The target is a DUF1876 domain-containing protein from Streptomycetaceae. Its binding site spans several strands rich in acidic residues, a short loop and one face of a helix.

Target sequence: MTSPTIPAPLQAKRWSLTIDLFEEGDDTRAHAVLETAERTLEGNGSSHRNPHDLAIADIGDEYAAGRALIELGRQLLRAGMVDAAAEEDGRFG

The starting binder is an antibody Fv: VH: QVQLVQSGAEVKKPGSSVKVSCKASGGTFSDYVIHWVRQAPGQGLEWIGRINPKLGTINYNQKFKGRATITADKSTSTAYMELSSLRSEDTAVYYCARKDRFSSEGLDYWGQGTLVTVSS VL: QIQLTQSPSSLSASVGDRVTITCSASSSVLQLYWYQQKPGKAPKAWIYYASNLASGVPSRFSGSGSGTDYTLTISSLQPEDFATYYCQQSYKFPWTFGGGTKVEIK

Computed backbone of the complex, before any changes:
């Protein structure tokens, strides 16, 4: 019989990401929004289905969403760089 | 088609509170992020805060130091902003505005504004 | 918080003139907007992501810039462009607006 050692509390943050898709004919557009405690960031992607490619109706969704997520990821990395540069300037006054 | 209708003008005494409503019609309320922006007479725009009803997230401008309370009621498609401990400097037109979460165009629909006058 | 400084605070120009308004941020922003406001009216979304025109905005308007320095340009000023223009950043909370630039027609 023993009491378990209580571990230190986890340091956790939660972000929310939503992706919305809009289909209009052979075009699909995706809009991704990332919410954090400090900001929101948005990414957009699109795809166009060739009308002679009839095999898979949803392939446009994956391409549009994937492109939106890649754009959003680039913005997130740029935000990290910008924030790091601002903190360096603040330290040297 | 999207429309934001705000409650009417109010005259308040210093130290009291005001609660402004913003009823949305057209579209789907849970797809809107509702922002509150005020404008003192002859002055610029000042962001108060926002609420995302779908996620239940709220962000405030620190300047208001816990005096502002933003809420939303999905069943009535109405957002509210309450400002407490009013001062004469809080005299302004208070706007609600929506950010459609499907659009990158910013705050694309605005309410008509609510004049709040704080006088002794 | 990120401060936005607009310049000039006001200007007077003639119909047909090219008008340029600047917005300078205290640190880099990734998402910058412009709004147009006429007296007694709510602001209207005008330019998003520095350079994209909102729906219904005339093509004589353009936006440019990145990092900390942004501009709004009217290539040939028209009487209906008489308004105050605000820049706004949505990169970090709190969202902030510039002080506004009032454009008056001579």

Residues are numbered sequentially along each chain, not by an antibody convention. All structures and binding effects here are computed predictions, and experiments might show something different.

In the starting design, heavy-chain R50, N52 and T57 converge on target E35, while heavy-chain K99 and R101 form salt bridges with target E42 and D20, respectively. The light chain covers the helix and the region around target R39. Each mutant is made from the incumbent, the best design so far, and compared with it.

Heavy-chain N52V with light-chain S90Y ranks lower than the starting design. Valine cannot make the hydrogen bond from N52 to target E35, and tyrosine adds bulk where serine only grazes target T40. The mutant has no reliably modelled pose, and either substitution could be responsible.

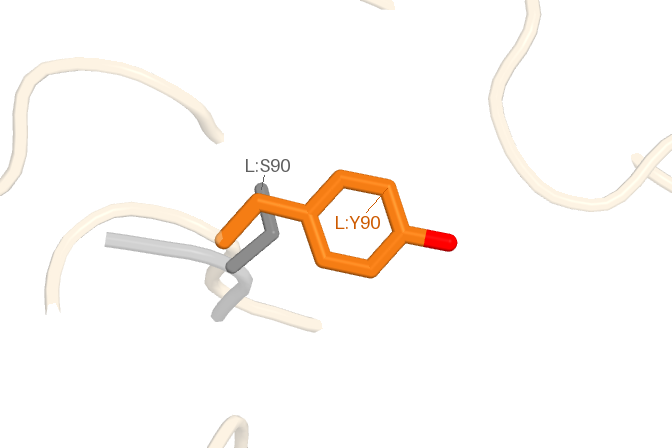
Light-chain S90Y, with the old side chain gray and the new one orange; target residues, blue in close-ups, are too distant to appear here. In every panel, a dashed line is a polar contact in that particular model; the description keeps to bonds found in a majority of the models.

Light-chain Y91F ranks higher and becomes the incumbent. Removing the hydroxyl costs a hydrogen bond to the backbone of target A79, but the residue keeps its backbone hydrogen bond to target R39, still rests against R39 and A79, and now meets V82 too. This largely nonpolar patch of the helix appears to prefer a plain aromatic ring.

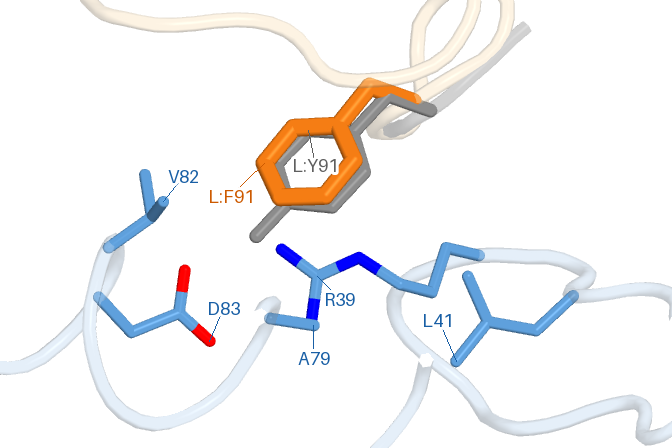
Light-chain Y91F beside target R39, L41, A79, V82 and D83.

Heavy-chain S104Y leaves the ranking about the same and is not kept. Serine hydrogen-bonds to target E42, whereas tyrosine lies across target H31, E42, G43 and N44 and bonds to the N44 backbone. Light-chain Y49 also loses its hydrogen bond to target E42, so lost polar contacts may offset the broader packing.

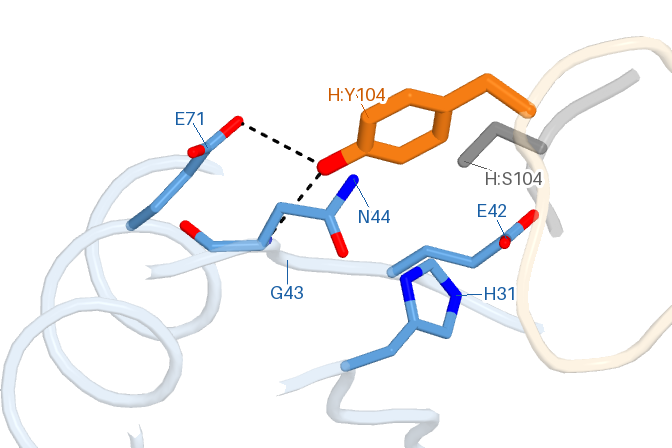
Heavy-chain S104Y with target H31, E42, G43, N44 and E71.

With light-chain F91Y and K92E, predicted affinity falls. K92, which in the incumbent only brushes target E38 and R39, gives way to a glutamate that pairs with R39 but sits near the like charge of target D83. Y91 regains its bond to the target A79 backbone. Repulsion, the cost of burying a hydroxyl, or both may outweigh the new bonds.

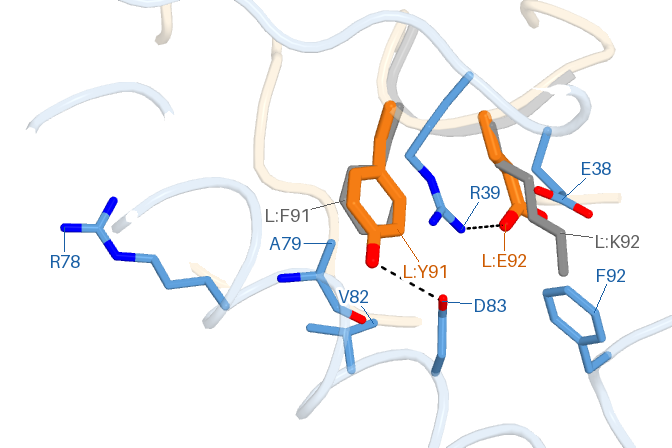
Light-chain F91Y and K92E near target E38, R39, A79, V82 and D83.

Heavy-chain K54F with F102I ranks better, and both substitutions carry forward. K54 has no lasting contact with the target, but phenylalanine settles against target T18, and neighboring heavy-chain L55 gains contact with target S16. I102 covers target D20 and F22, as F102 does. The added packing on the strand is a plausible explanation, although neither substitution is tested alone.

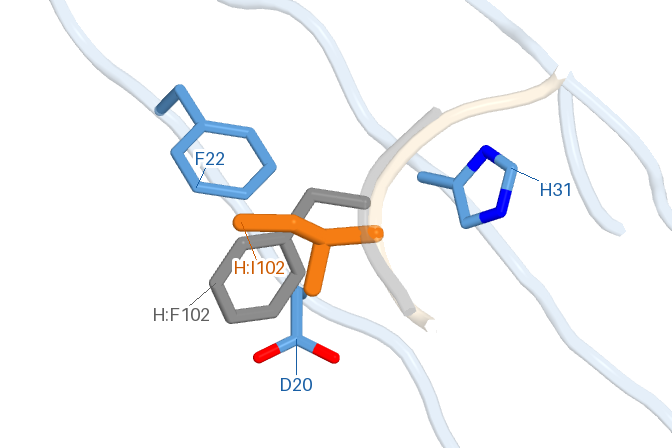
Heavy-chain F102I with target D20, F22 and H31.

Heavy-chain R101D with light-chain F91M ranks far worse. In the incumbent, R101 forms a salt bridge with target D20 and a backbone hydrogen bond to target H31. Aspartate would set acid against acid, while methionine would replace the flat ring on target R39, A79 and V82 with a flexible chain. Both explanations are inferences, since the mutant cannot be placed with confidence.

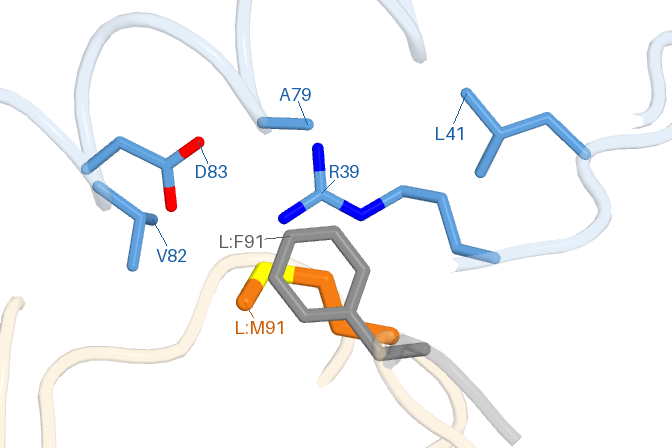
Light-chain F91M among target R39, L41, A79, V82 and D83.

Combining heavy-chain I102F and S104Y with light-chain S90G makes predicted affinity rise, giving a new incumbent. The restored F102 keeps contact with target D20 and F22 and adds a backbone hydrogen bond to target R29. Y104 again spreads over target H31 and E42 through N44, while G90, like serine, only skims target T40. Elsewhere, heavy-chain N59 gains a bond to the target A37 backbone, and light-chain L30 reaches target A79. Because S104Y alone is neutral in an earlier background, any benefit from it may depend on the other substitutions present.

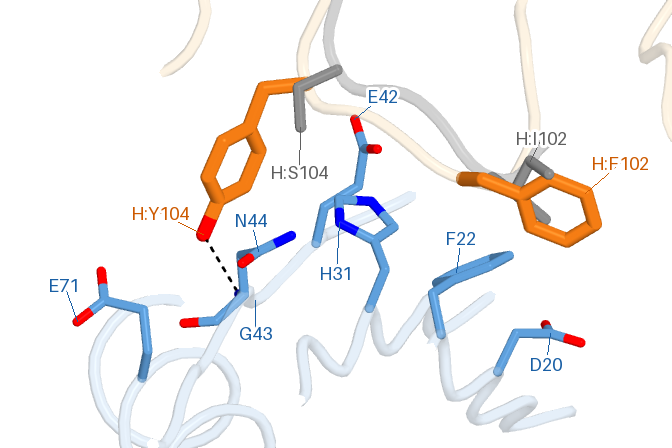
Heavy-chain S104Y and I102F with target D20, F22, H31, E42, G43 and N44.

Heavy-chain Y104S with light-chain F91Y ranks far lower. Serine hydrogen-bonds to target E42 and N44 but gives up the ring's broad contact with the strands. Y91 bonds to target D83 and the A79 backbone, yet loses its own backbone bond to target R39. The new hydrogen bonds seem a poor exchange for what is lost.

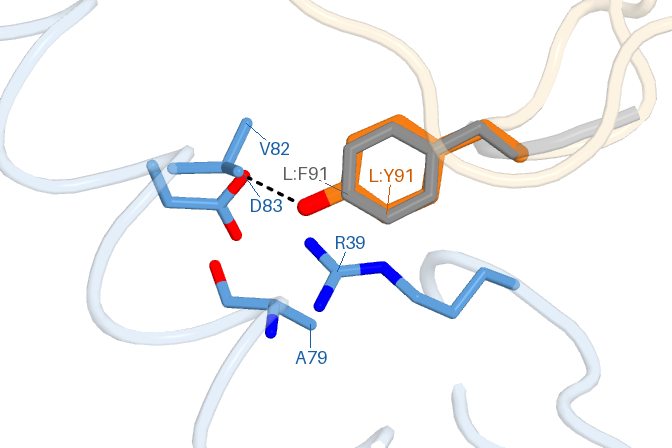
Light-chain F91Y beside target R39, A79, V82 and D83.

For light-chain F91Y and F93N, predicted affinity falls sharply. F93 lies against target E38 and R39 and shares a backbone-to-backbone hydrogen bond with E38. The small, polar asparagine probably cannot replace that ring, though no dependable pose emerges and the hydroxyl at position 91 may also contribute.

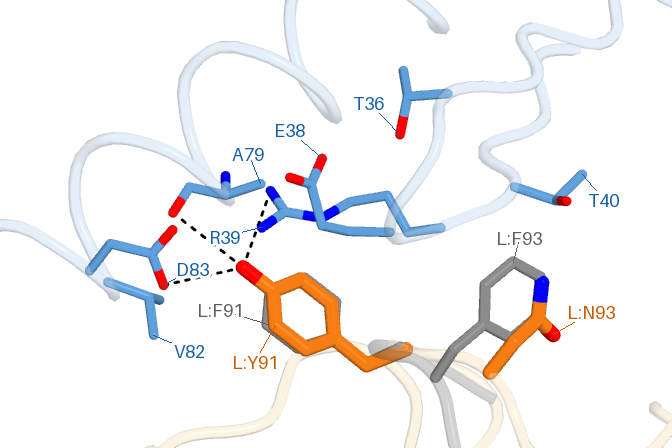
Light-chain F91Y and F93N near target E38, R39, A79, V82 and D83.

Heavy-chain S103I with light-chain S27N ranks about level with the incumbent, which stays. Both positions remain peripheral: isoleucine grazes target R29 in addition to H31 and E42, and asparagine grazes target V82 in addition to A86. Heavy-chain F102 gains a backbone hydrogen bond to target H31, with no evident net benefit.

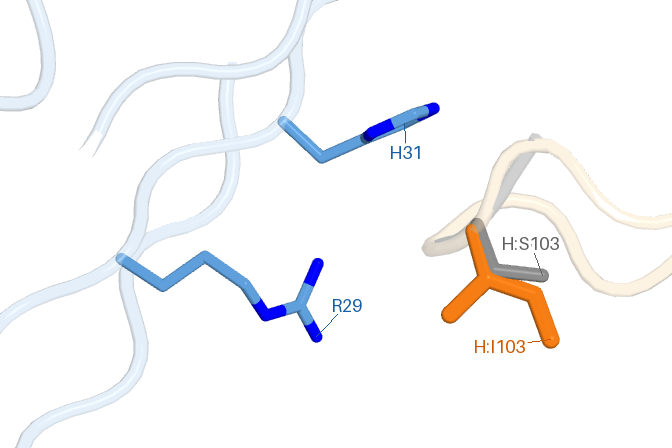
Heavy-chain S103I with target R29 and H31.

The mutant carrying heavy-chain F102Y and Y104S and light-chain L32M ranks worse. Y102 reproduces the contacts of phenylalanine, and neither residue at position 32 engages the target steadily. S104 trades ring packing for a hydrogen bond to target E42. Heavy-chain N59 loses its bond to target A37, although heavy-chain R101 gains a backbone bond to target H31. The missing ring at 104 is a likely cause, but it is not isolated.

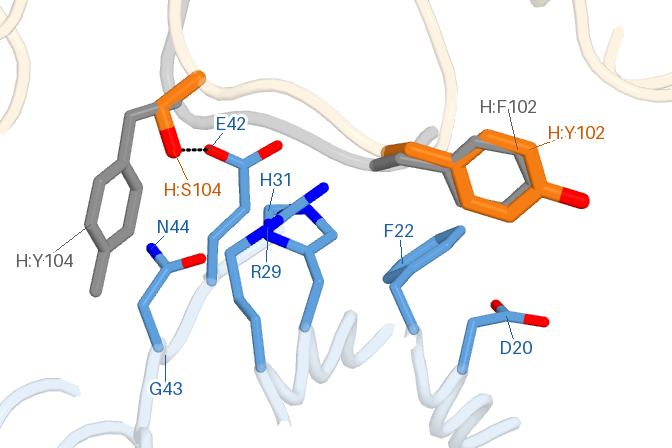
Heavy-chain F102Y and Y104S with target D20, F22, R29, H31, E42 and N44.

Heavy-chain N52R with light-chain L30F and Y33R ranks far lower. N52 hydrogen-bonds to target E35, L30 fits against target R78 and A79, and Y33 lightly touches target E42. Arginine near a glutamate might seem attractive, but charge helps only if the side chain fits. Crowding is possible, though without a trustworthy pose the cause is unresolved.

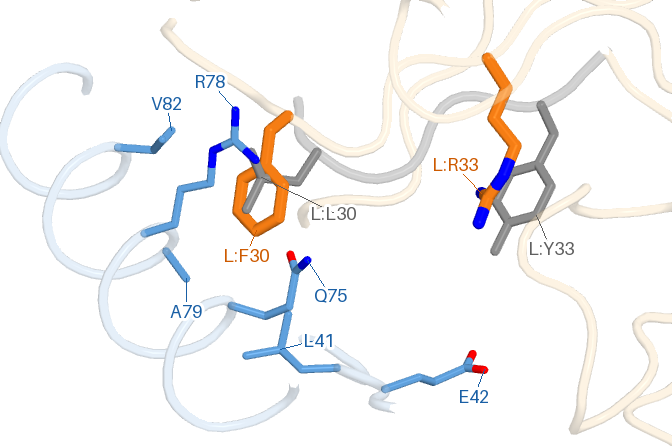
Light-chain L30F and Y33R near target E42, Q75, R78, A79 and V82.

With light-chain F93K alone, predicted affinity falls steeply. Lysine could in principle pair with target E38, but it would also approach the positive target R39, and it lacks a flat face to lay against either. No convincing pose is found. Together with the F93N mutant, this suggests that the ring matters, perhaps by holding the two backbones in register.

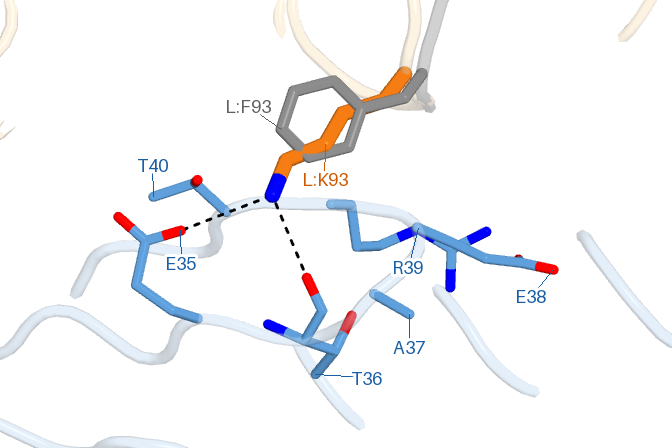
Light-chain F93K beside target residues E35 through T40.

Heavy-chain K99R and F102V with light-chain L30M ranks much worse. R99 keeps the salt bridge with target E42, and M30 adds target Q75 to the helix contacts of leucine. The smaller V102 still reaches target F22 but no longer D20. Heavy-chain N59 loses its bond to target A37 and heavy-chain Y104 its contact with target G43, while light-chain K92 gains packing against target R39 and a salt bridge with D83. Looser packing on the strands may contribute, but these mixed changes do not explain so large a drop.

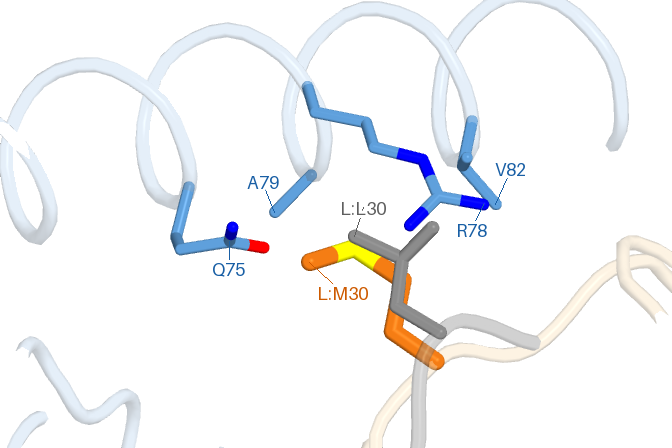
Light-chain L30M with target Q75, R78, A79 and V82.

Heavy-chain Y104S with light-chain Q31N and F91Y ranks far lower. Serine bonds to target H31 and E42 but again forfeits the ring's packing, and the shorter N31 loses the bond from glutamine to the target T40 backbone. Y91 hydrogen-bonds to target R39, D83 and the A79 backbone and touches L41, but its own backbone no longer bonds to R39. Light-chain K92 pairs with target D83. The added contacts apparently fail to compensate.

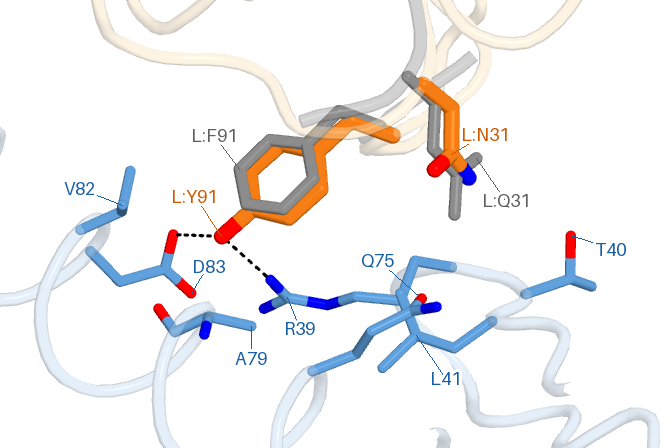
Light-chain F91Y and Q31N among target R39, T40, L41, A79, V82 and D83.

The best design overall carries heavy-chain K54F and S104Y and light-chain S90G and Y91F, with heavy-chain position 102 back at phenylalanine. It ranks far better than the start, and its interface is predicted with moderate confidence.

Final sequence: VH: QVQLVQSGAEVKKPGSSVKVSCKASGGTFSDYVIHWVRQAPGQGLEWIGRINPFLGTINYNQKFKGRATITADKSTSTAYMELSSLRSEDTAVYYCARKDRFSYEGLDYWGQGTLVTVSS VL: QIQLTQSPSSLSASVGDRVTITCSASSSVLQLYWYQQKPGKAPKAWIYYASNLASGVPSRFSGSGSGTDYTLTISSLQPEDFATYYCQQGFKFPWTFGGGTKVEIK

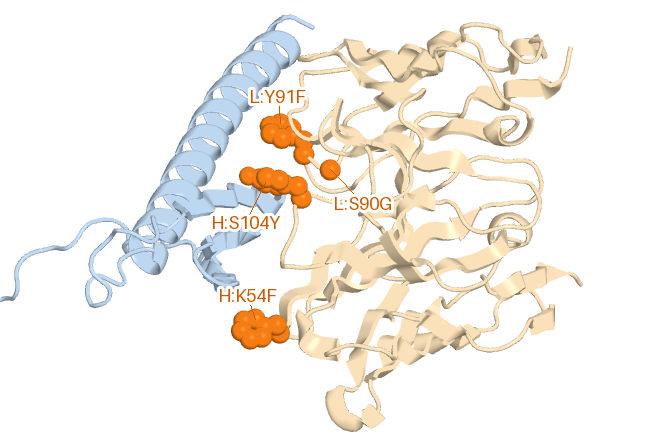
The final complex, with the target pale blue, the binder pale orange and side chains that differ from the start as orange spheres.

The predictions favor a binder that meets this target's acidic strands with cations and hydrogen-bond donors: heavy-chain R50, N52 and T57 at target E35, heavy-chain R101 at target D20, and heavy-chain K99 with light-chain Y49 at target E42. Around these they favor flat rings, most clearly light-chain F93 over target E38 and R39, and light-chain F91 against target R39, A79 and V82. Heavy-chain F54, F102 and Y104 extend the packing across the strands, light-chain L30 rests on the helix, and light-chain Q31 reaches the target backbone, although support for these comes only from combined substitutions. The predictions disfavor a hydroxyl at light-chain 91 and lysine or asparagine at light-chain 93. Less certainly, they also disfavor an acid facing target D20, replacement of heavy-chain N52, and small side chains at heavy-chain 102 and 104.